# Design review: a nanobody against a Bacteroidota alpha/beta fold hydrolase

Target, an alpha/beta fold hydrolase from Bacteroidota (possibly one domain of it): MSRQIYNRTIKIDGIDLFYREAGDKKNPSLLLLHGFPTSSIAFKNLMIAMSDQYHLIAPDYPGFGFSQFPVPGNLDYTFRSISLLINKLTAAINLNRFFIYL

Starting nanobody, numbered sequentially along the chain: QVQLQESGGGLVQPGGSLRLSCAASGRISSRDFMSWFRQAPGKEREFVAVAKKNPSNNFYADSVQGRFTVSRDDAKNTVYLQMNSLKPEDTAVYYCAIFSFPDSRIVYDYWGQGTQVTVSS

The predicted pose of the binder on its target:
Amino acid sequence: MSRQIYNRTIKIDGIDLFYREAGDKKNPSLLLLHGFPTSSIAFKNLMIAMSDQYHLIAPDYPGFGFSQFPVPGNLDYTFRSISLLINKLTAAINLNRFFIYL
Amino acid sequence: QVQLQESGGGLVQPGGSLRLSCAASGRISSRDFMSWFRQAPGKEREFVAVAKKNPSNNFYADSVQGRFTVSRDDAKNTVYLQMNSLKPEDTAVYYCAIFSFPDSRIVYDYWGQGTQVTVSS
Repeated sequence: MSRQIYNRTIKIDGIDLFYREAGDKKNPSLLLLHGFPTSSIAFKNLMIAMSDQYHLIAPDYPGFGFSQFPVPGNLDYTFRSISLLINKLTAAINLNRFFIYL
Repeated sequence: QVQLQESGGGLVQPGGSLRLSCAASGRISSRDFMSWFRQAPGKEREFVAVAKKNPSNNFYADSVQGRFTVSRDDAKNTVYLQMNSLKPEDTAVYYCAIFSFPDSRIVYDYWGQGTQVTVSS
């Protein structure tokens, strides 16, 4: 059975956030945080490689990759506000304990 | 701190074979992810293979499946890549990579300097 990456979208605080998901949810979870100006596409090969041992979540930050660019005035675009949105995303998909790869 | 040293690269004709080695400093944990990546000129670095504690769970990129065999020797902290039936598209710098999952939440990655593999008639 080939390993797959699933493309998913979730609305957080009125913003459509895209994320990639791979692996079985029963495995230890790993959150993959892309650098600037890239997106979660940078992790595609790594996610496939790790998906038999880890549950992997790789979000696109607002305005990157396939995530919605925030409506003007709707988000102060700071590292703090991005971190809060990503934290809300993890809560919304029930990702409670996870490793972080930056 | 982990240091990785690849060896075994070289020039080989199509259909030939090479065996790469990667020696790591420090101890390899069962949770550590020991892998090979490669990068051809002008292309993104891509996954090649990962060696698992149980070799039946080893995993390969589609482009190398059936031709490459990855293995690990945990006692020597070494991972190997046996490359058979080599093709010109396998030409790349091959990198060993270890992704370490310590007790903390942060995953650390360690990369070697790379070893050149050239497949040319």

All structures here are computed, and every statement about binding is a prediction drawn from a modeled interface, not a measurement.

## 1. Positions 99 and 102

With F to M at position 99 and P to F at position 102, both in CDR3, the candidate is predicted to bind more weakly than the starting design. Methionine reaches the same target residues as the ring did, L46, M50 and Y101, though perhaps less snugly. The binder's P102 only grazes target F99, and its replacement finds no lasting partner. Binder I106 also loses its packing against target I100. The starting design remains the running best.

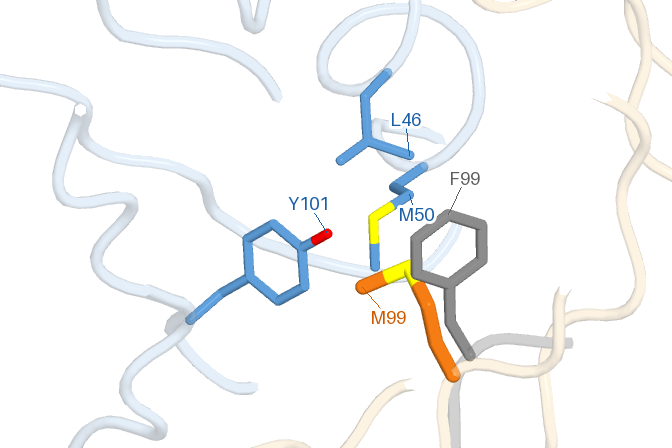
F to M at position 99 beside target L46, M50 and Y101, with the old side chain gray, the new one orange and target residues blue. In every panel, a dashed line is a polar contact in that particular model; some don't hold up in repeat predictions, and the text doesn't count them.

## 2. Positions 33 and 109

F to W at position 33 in CDR1 and D to S at position 109 in CDR3 give a candidate predicted to bind much more weakly. In the running best, F33 rests on target M50, while D109 hydrogen-bonds to and packs against target Y101. The candidate has no reliable pose, so crowding by tryptophan is only a possibility.

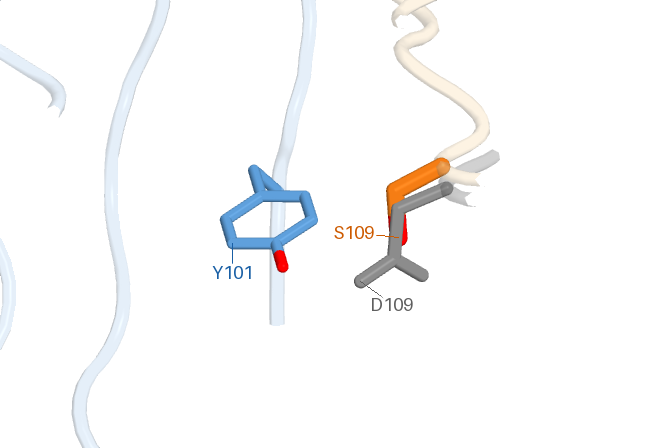
D to S at position 109 near target Y101, overlaid on the earlier design's pose.

## 3. Positions 99 and 101

This candidate makes two CDR3 mutations, F to S at position 99 and F to Y at position 101, and is predicted to bind far more weakly. The original rings together cover target L30, L46, M50, Y54, F99 and Y101. No trustworthy complex emerges. Both mutations bring a hydroxyl to a largely hydrophobic patch, and serine also gives up most of the side chain, which may explain the loss.

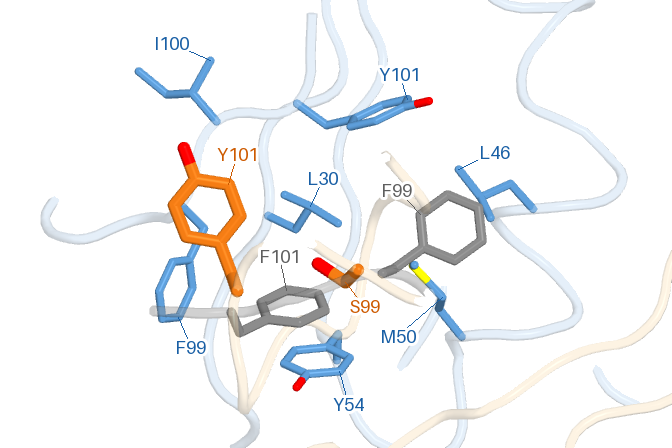
F to S at position 99 and F to Y at position 101, placed on the earlier pose among target L30, L46, M50, Y54, F99 and Y101.

## 4. Positions 105 and 107

After R to L at position 105 and V to Y at position 107, the nanobody is predicted to bind much more weakly. Both CDR3 positions originally form backbone hydrogen bonds with target I100, much as neighboring strands pair, and V107 packs against target F99 and Y101. The new placement is uncertain. A tyrosine may be too large to let the backbones meet.

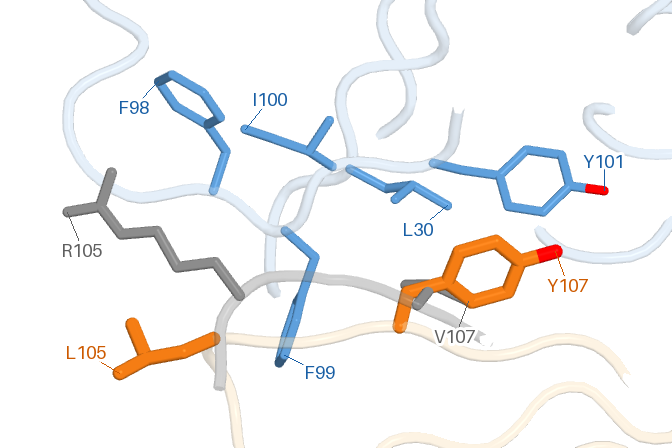
R to L at position 105 and V to Y at position 107 on the earlier pose, near target F98, F99, I100 and Y101.

## 5. Positions 33 and 105

With F to I at position 33 and R to G at position 105, the candidate is predicted to bind more tightly. Isoleucine keeps the contact with target M50, and glycine keeps the backbone hydrogen bond to target I100, which needs no side chain. Binder K52, in CDR2, now packs against its salt-bridge partner, target D52. A more compact residue at 33 may let the surfaces settle together, but the gain cannot be divided between the mutations. Both are carried forward in the new running best.

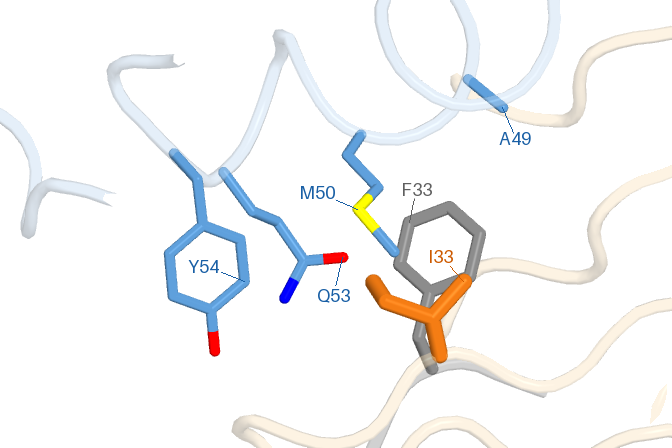
F to I at position 33, with target A49, M50, Q53 and Y54.

## 6. Positions 99 and 106

Combining F to M at position 99 with I to P at position 106 yields a nanobody predicted to bind far more weakly than the running best. No dependable pose shows what becomes of binder F99's hydrophobic contacts or of I106's packing on target I100. Proline restricts the backbone and could distort the stretch that pairs with the target strand, although methionine at 99 also appears in the weaker candidate 1.

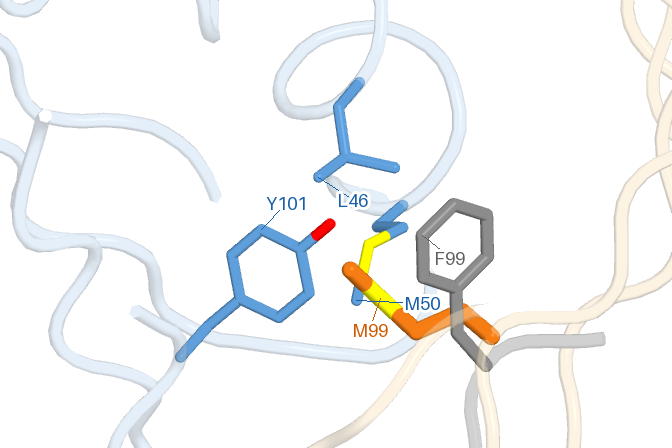
F to M at position 99, alongside target L46, M50 and Y101.

## 7. Positions 57 and 106

N to L at position 57 in CDR2 and I to M at position 106 produce a candidate predicted to bind more tightly. Leucine preserves asparagine's backbone hydrogen bond with target R3. Methionine still packs against target I100 and now reaches L102 too, while binder F59 loses its contact with target R3. The longer hydrophobic reach at 106 is a plausible source of the gain, though it is not tested alone. This candidate becomes the running best, with both mutations retained.

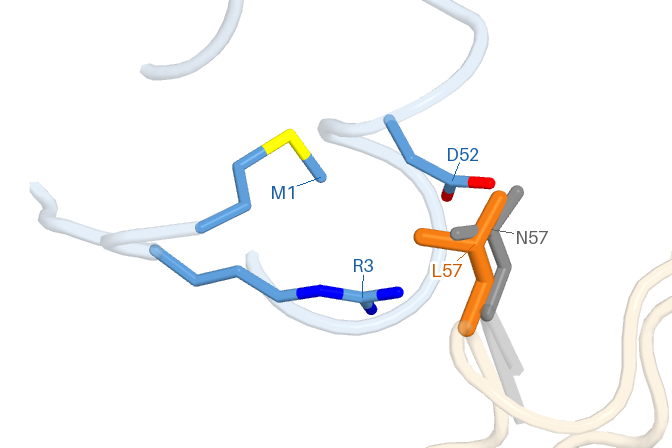
N to L at position 57, near target M1, R3 and D52.

## 8. Positions 31 and 33

The CDR1 mutations R to Y at position 31 and I to M at position 33 leave the nanobody predicted to bind much more weakly. Methionine contacts target M50 and Y54, as I33 does in the running best, but tyrosine loses R31's backbone hydrogen bond with target Y54. Binder S30 loses its hydrogen bond to target Q53, and binder K52 loses both its bond to the target A49 backbone and its packing on D52.

New contacts from binder R45, K52 and F59 to target N45, Q53 and R3, respectively, apparently do not compensate. The pattern suggests a shift that loosens CDR1.

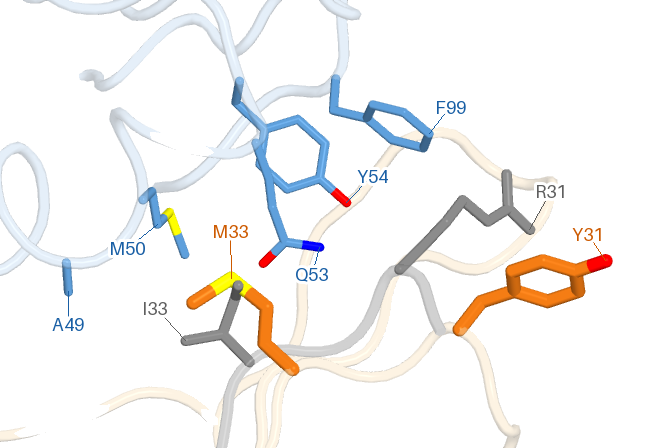
R to Y at position 31 and I to M at position 33, with target A49, M50, Q53 and Y54.

## 9. Positions 59 and 107

Given F to I at position 59 and V to I at position 107, the candidate is predicted to bind far more weakly. In the running best, CDR2's F59 lies against I48 and A49 of the target helix, and V107 fits against target F99, I100 and Y101. The candidate cannot be placed with confidence. Both replacements are hydrophobic, so shape may matter as much as chemistry at one or both sites.

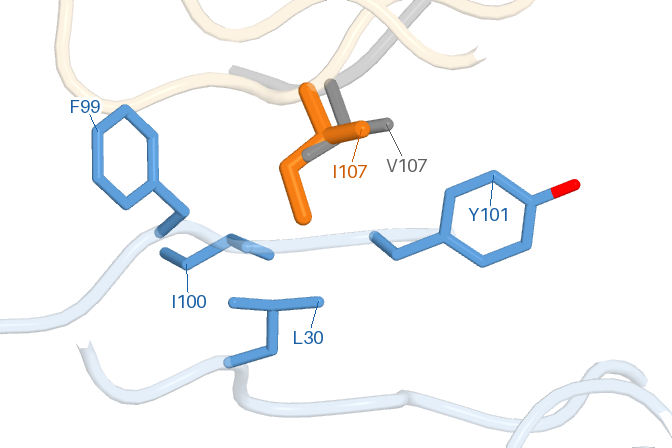
V to I at position 107, beside target L30, F99, I100 and Y101.

## 10. Positions 33 and 59

When I to L at position 33 accompanies F to R at position 59, the nanobody is predicted to bind much more weakly, and its pose is unresolved. Leucine moves the branch point of the side chain that meets target M50 and Y54. Arginine puts a charge where a ring covered target I48 and A49, and may also be repelled by target R3.

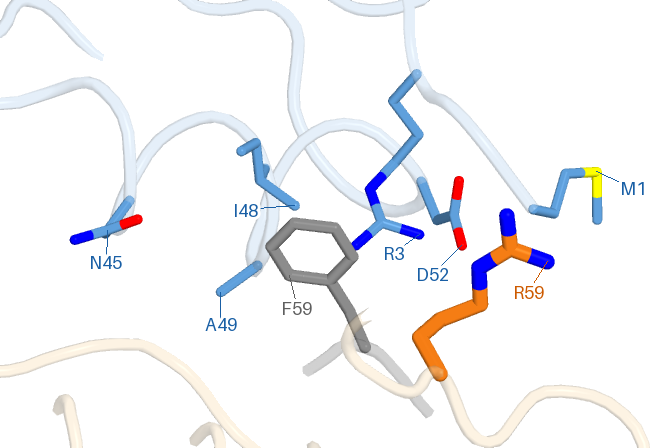
F to R at position 59, with target R3, N45, I48, A49 and D52.

## 11. Positions 105 and 107

A candidate carrying G to W at position 105 and V to Y at position 107 is predicted to bind far more weakly. Large rings replace both small residues that pair with the target I100 backbone, and no convincing pose results. Tyrosine at 107 is shared with candidate 4, which makes it a suspect without clearing tryptophan.

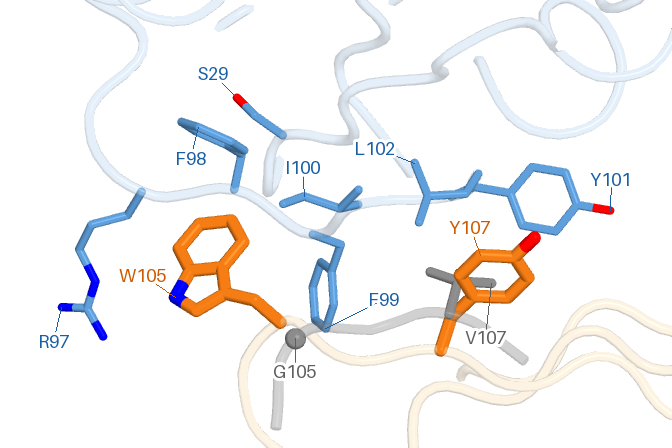
G to W at position 105 and V to Y at position 107, superimposed on the earlier pose along target R97 to L102.

## 12. Positions 33 and 109

With I to V at position 33 and D to S at position 109, the candidate is predicted to bind much more weakly. Serine keeps both the hydrogen bond and the packing with target Y101. Valine keeps target M50 but no longer reaches Y54. The binder's S30 and K52 lose their hydrogen bond to target Q53 and packing on target D52, respectively, while F59 regains target R3. These changes point toward valine being too short, though losing the charge at 109 could also matter.

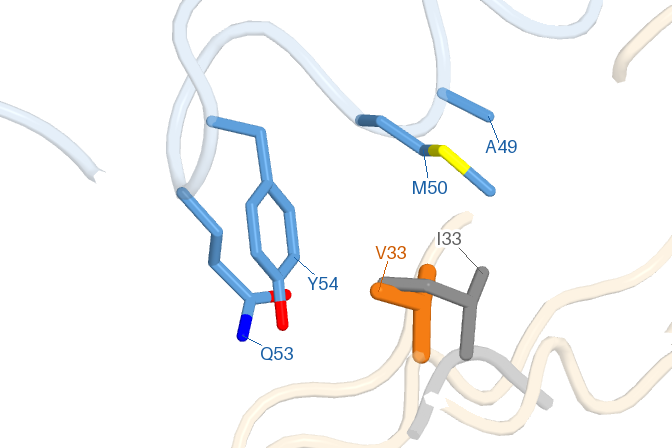
I to V at position 33, near target A49, M50, Q53 and Y54.

## 13. Positions 33 and 57

I to P at position 33, together with L to F at position 57, gives a nanobody predicted to bind far more weakly. With no reliable pose, the fate of I33's packing on target M50 and Y54 and of L57's backbone hydrogen bond with target R3 is unknown. Proline could both shorten the reach and reshape CDR1.

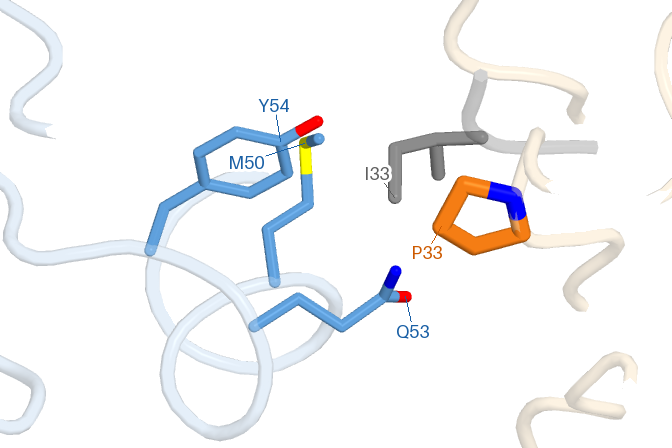
I to P at position 33, with target M50, Q53 and Y54.

## 14. Positions 99 and 101

Mutating F to Y at position 99 and F to L at position 101 makes a candidate predicted to bind much more weakly. Its binding mode is unclear. The first mutation adds a hydroxyl near target L46, M50 and Y101, and the second removes a ring from target L30, M50, Y54 and F99. As in candidate 3, the result is consistent with this patch preferring phenylalanines.

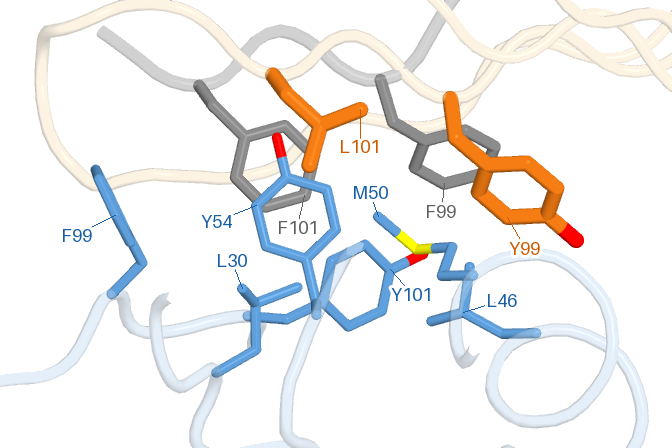
F to Y at position 99 and F to L at position 101, among target L30, L46, M50, Y54, F99 and Y101.

## 15. Positions 33 and 50

The candidate with I to V at position 33 and V to R at position 50 is predicted to bind far more weakly and has no settled pose. CDR2's V50 originally packs against the small target A49, where a long, charged side chain may not fit. Valine at 33 also occurs in candidate 12, so arginine cannot take the blame alone.

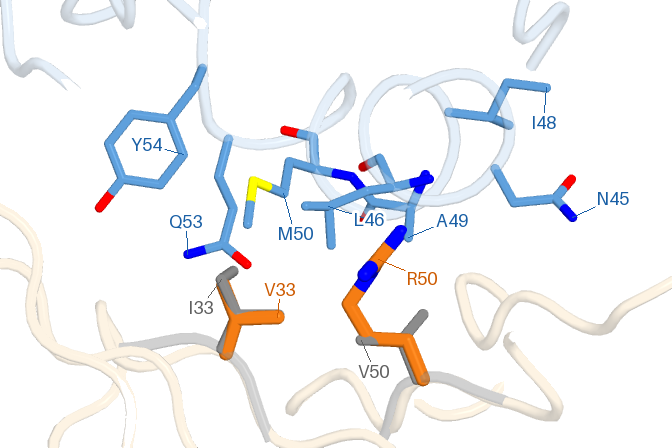
I to V at position 33 and V to R at position 50, laid over the earlier pose near target N45, A49, M50 and Y54.

## 16. Positions 105 and 109

Following G to S at position 105 and D to Y at position 109, the nanobody is predicted to bind much more weakly. No credible pose is available. Arginine and glycine both support the backbone bond to target I100, so serine's size alone is an unlikely cause. Tyrosine may crowd target Y101, which the shorter aspartate and serine both hydrogen-bond to.

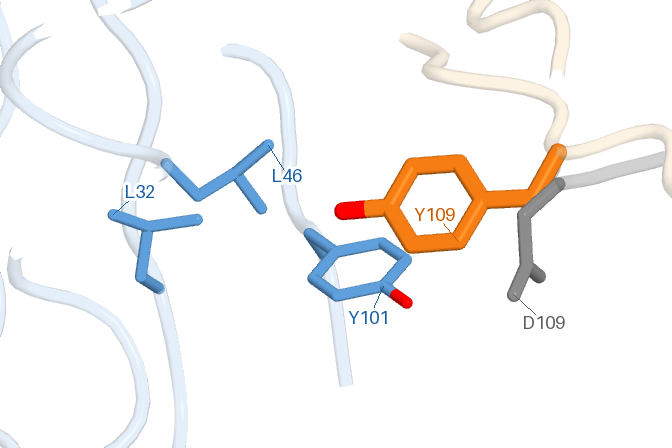
D to Y at position 109, set on the earlier pose beside target L32, L46 and Y101.

## 17. Positions 57 and 99

With L to H at position 57 and F to V at position 99, the candidate is predicted to bind far more weakly, with an uncertain placement. Position 57 holds target R3 through a backbone hydrogen bond, which does not explain any side-chain preference. Valine at 99 is probably too small to span target L46, M50 and Y101.

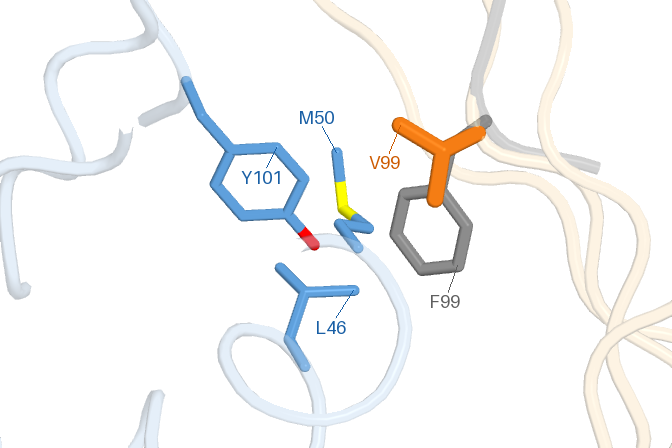
F to V at position 99, facing target L46, M50 and Y101.

## 18. Positions 31 and 33

R to K at position 31 and I to W at position 33 give a candidate predicted to bind much more weakly. The model offers no dependable pose. Lysine retains the charge at the position that hydrogen-bonds to target Y54, whereas tryptophan, as in candidate 2, adds considerable bulk beside target M50 and seems the likelier cause.

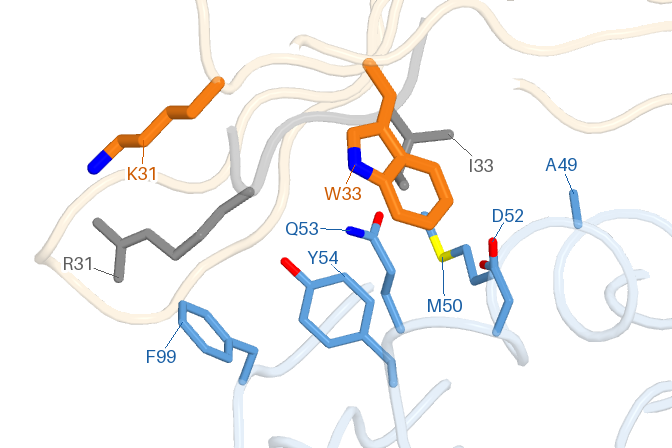
R to K at position 31 and I to W at position 33, with target M50, D52, Q53 and Y54.

## The resulting design

Candidate 7 is the best overall. It carries F to I at position 33, N to L at position 57, R to G at position 105 and I to M at position 106. It is predicted to bind much more tightly than the starting design, with moderate confidence in the modeled interface.

Final sequence: QVQLQESGGGLVQPGGSLRLSCAASGRISSRDIMSWFRQAPGKEREFVAVAKKNPSLNFYADSVQGRFTVSRDDAKNTVYLQMNSLKPEDTAVYYCAIFSFPDSGMVYDYWGQGTQVTVSS

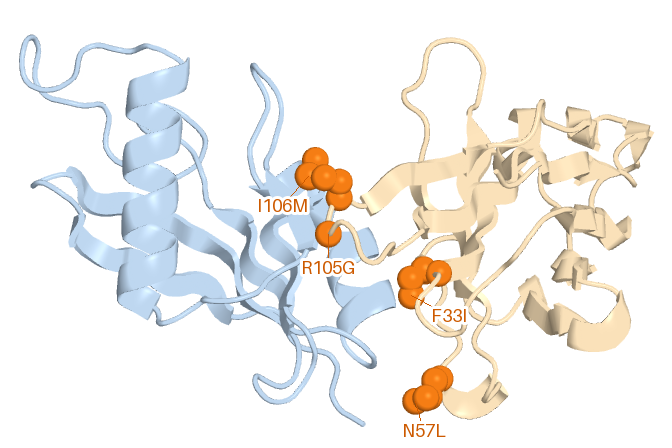
The whole final complex, with the target pale blue, the binder pale orange and side chains that differ from the start shown as orange spheres.

## What this target asks of a binder

The predictions favor close hydrophobic packing on the target helix around A49 and M50, plus backbone pairing with the strand at I100. Because mutations come in pairs, preferences at single positions are inferences.

On the binder, the models favor phenylalanines at 99 and 101 over the patch around target M50, and isoleucine at 33 against target M50 and Y54. Binder F47, V50 and F59 cover target A49 and its neighbors. Along the target strand, the favored CDR3 has glycine at 105, a long hydrophobic methionine at 106, a compact valine at 107 and a short hydrogen-bonding aspartate at 109.

Polar contacts complete the modeled interface. Binder K52, never mutated here, forms a salt bridge with target D52 and hydrogen-bonds to Q53 and the A49 backbone. Binder S30, R31 and L57 make backbone hydrogen bonds with target Q53, Y54 and R3, respectively.

The predictions argue against replacing the phenylalanines at 59, 99 or 101, adding bulk at 107 or 109, placing arginine at 50, or introducing proline at 33 or 106. Even conservative exchanges of I33 or V107 appear only in candidates predicted to bind much more weakly.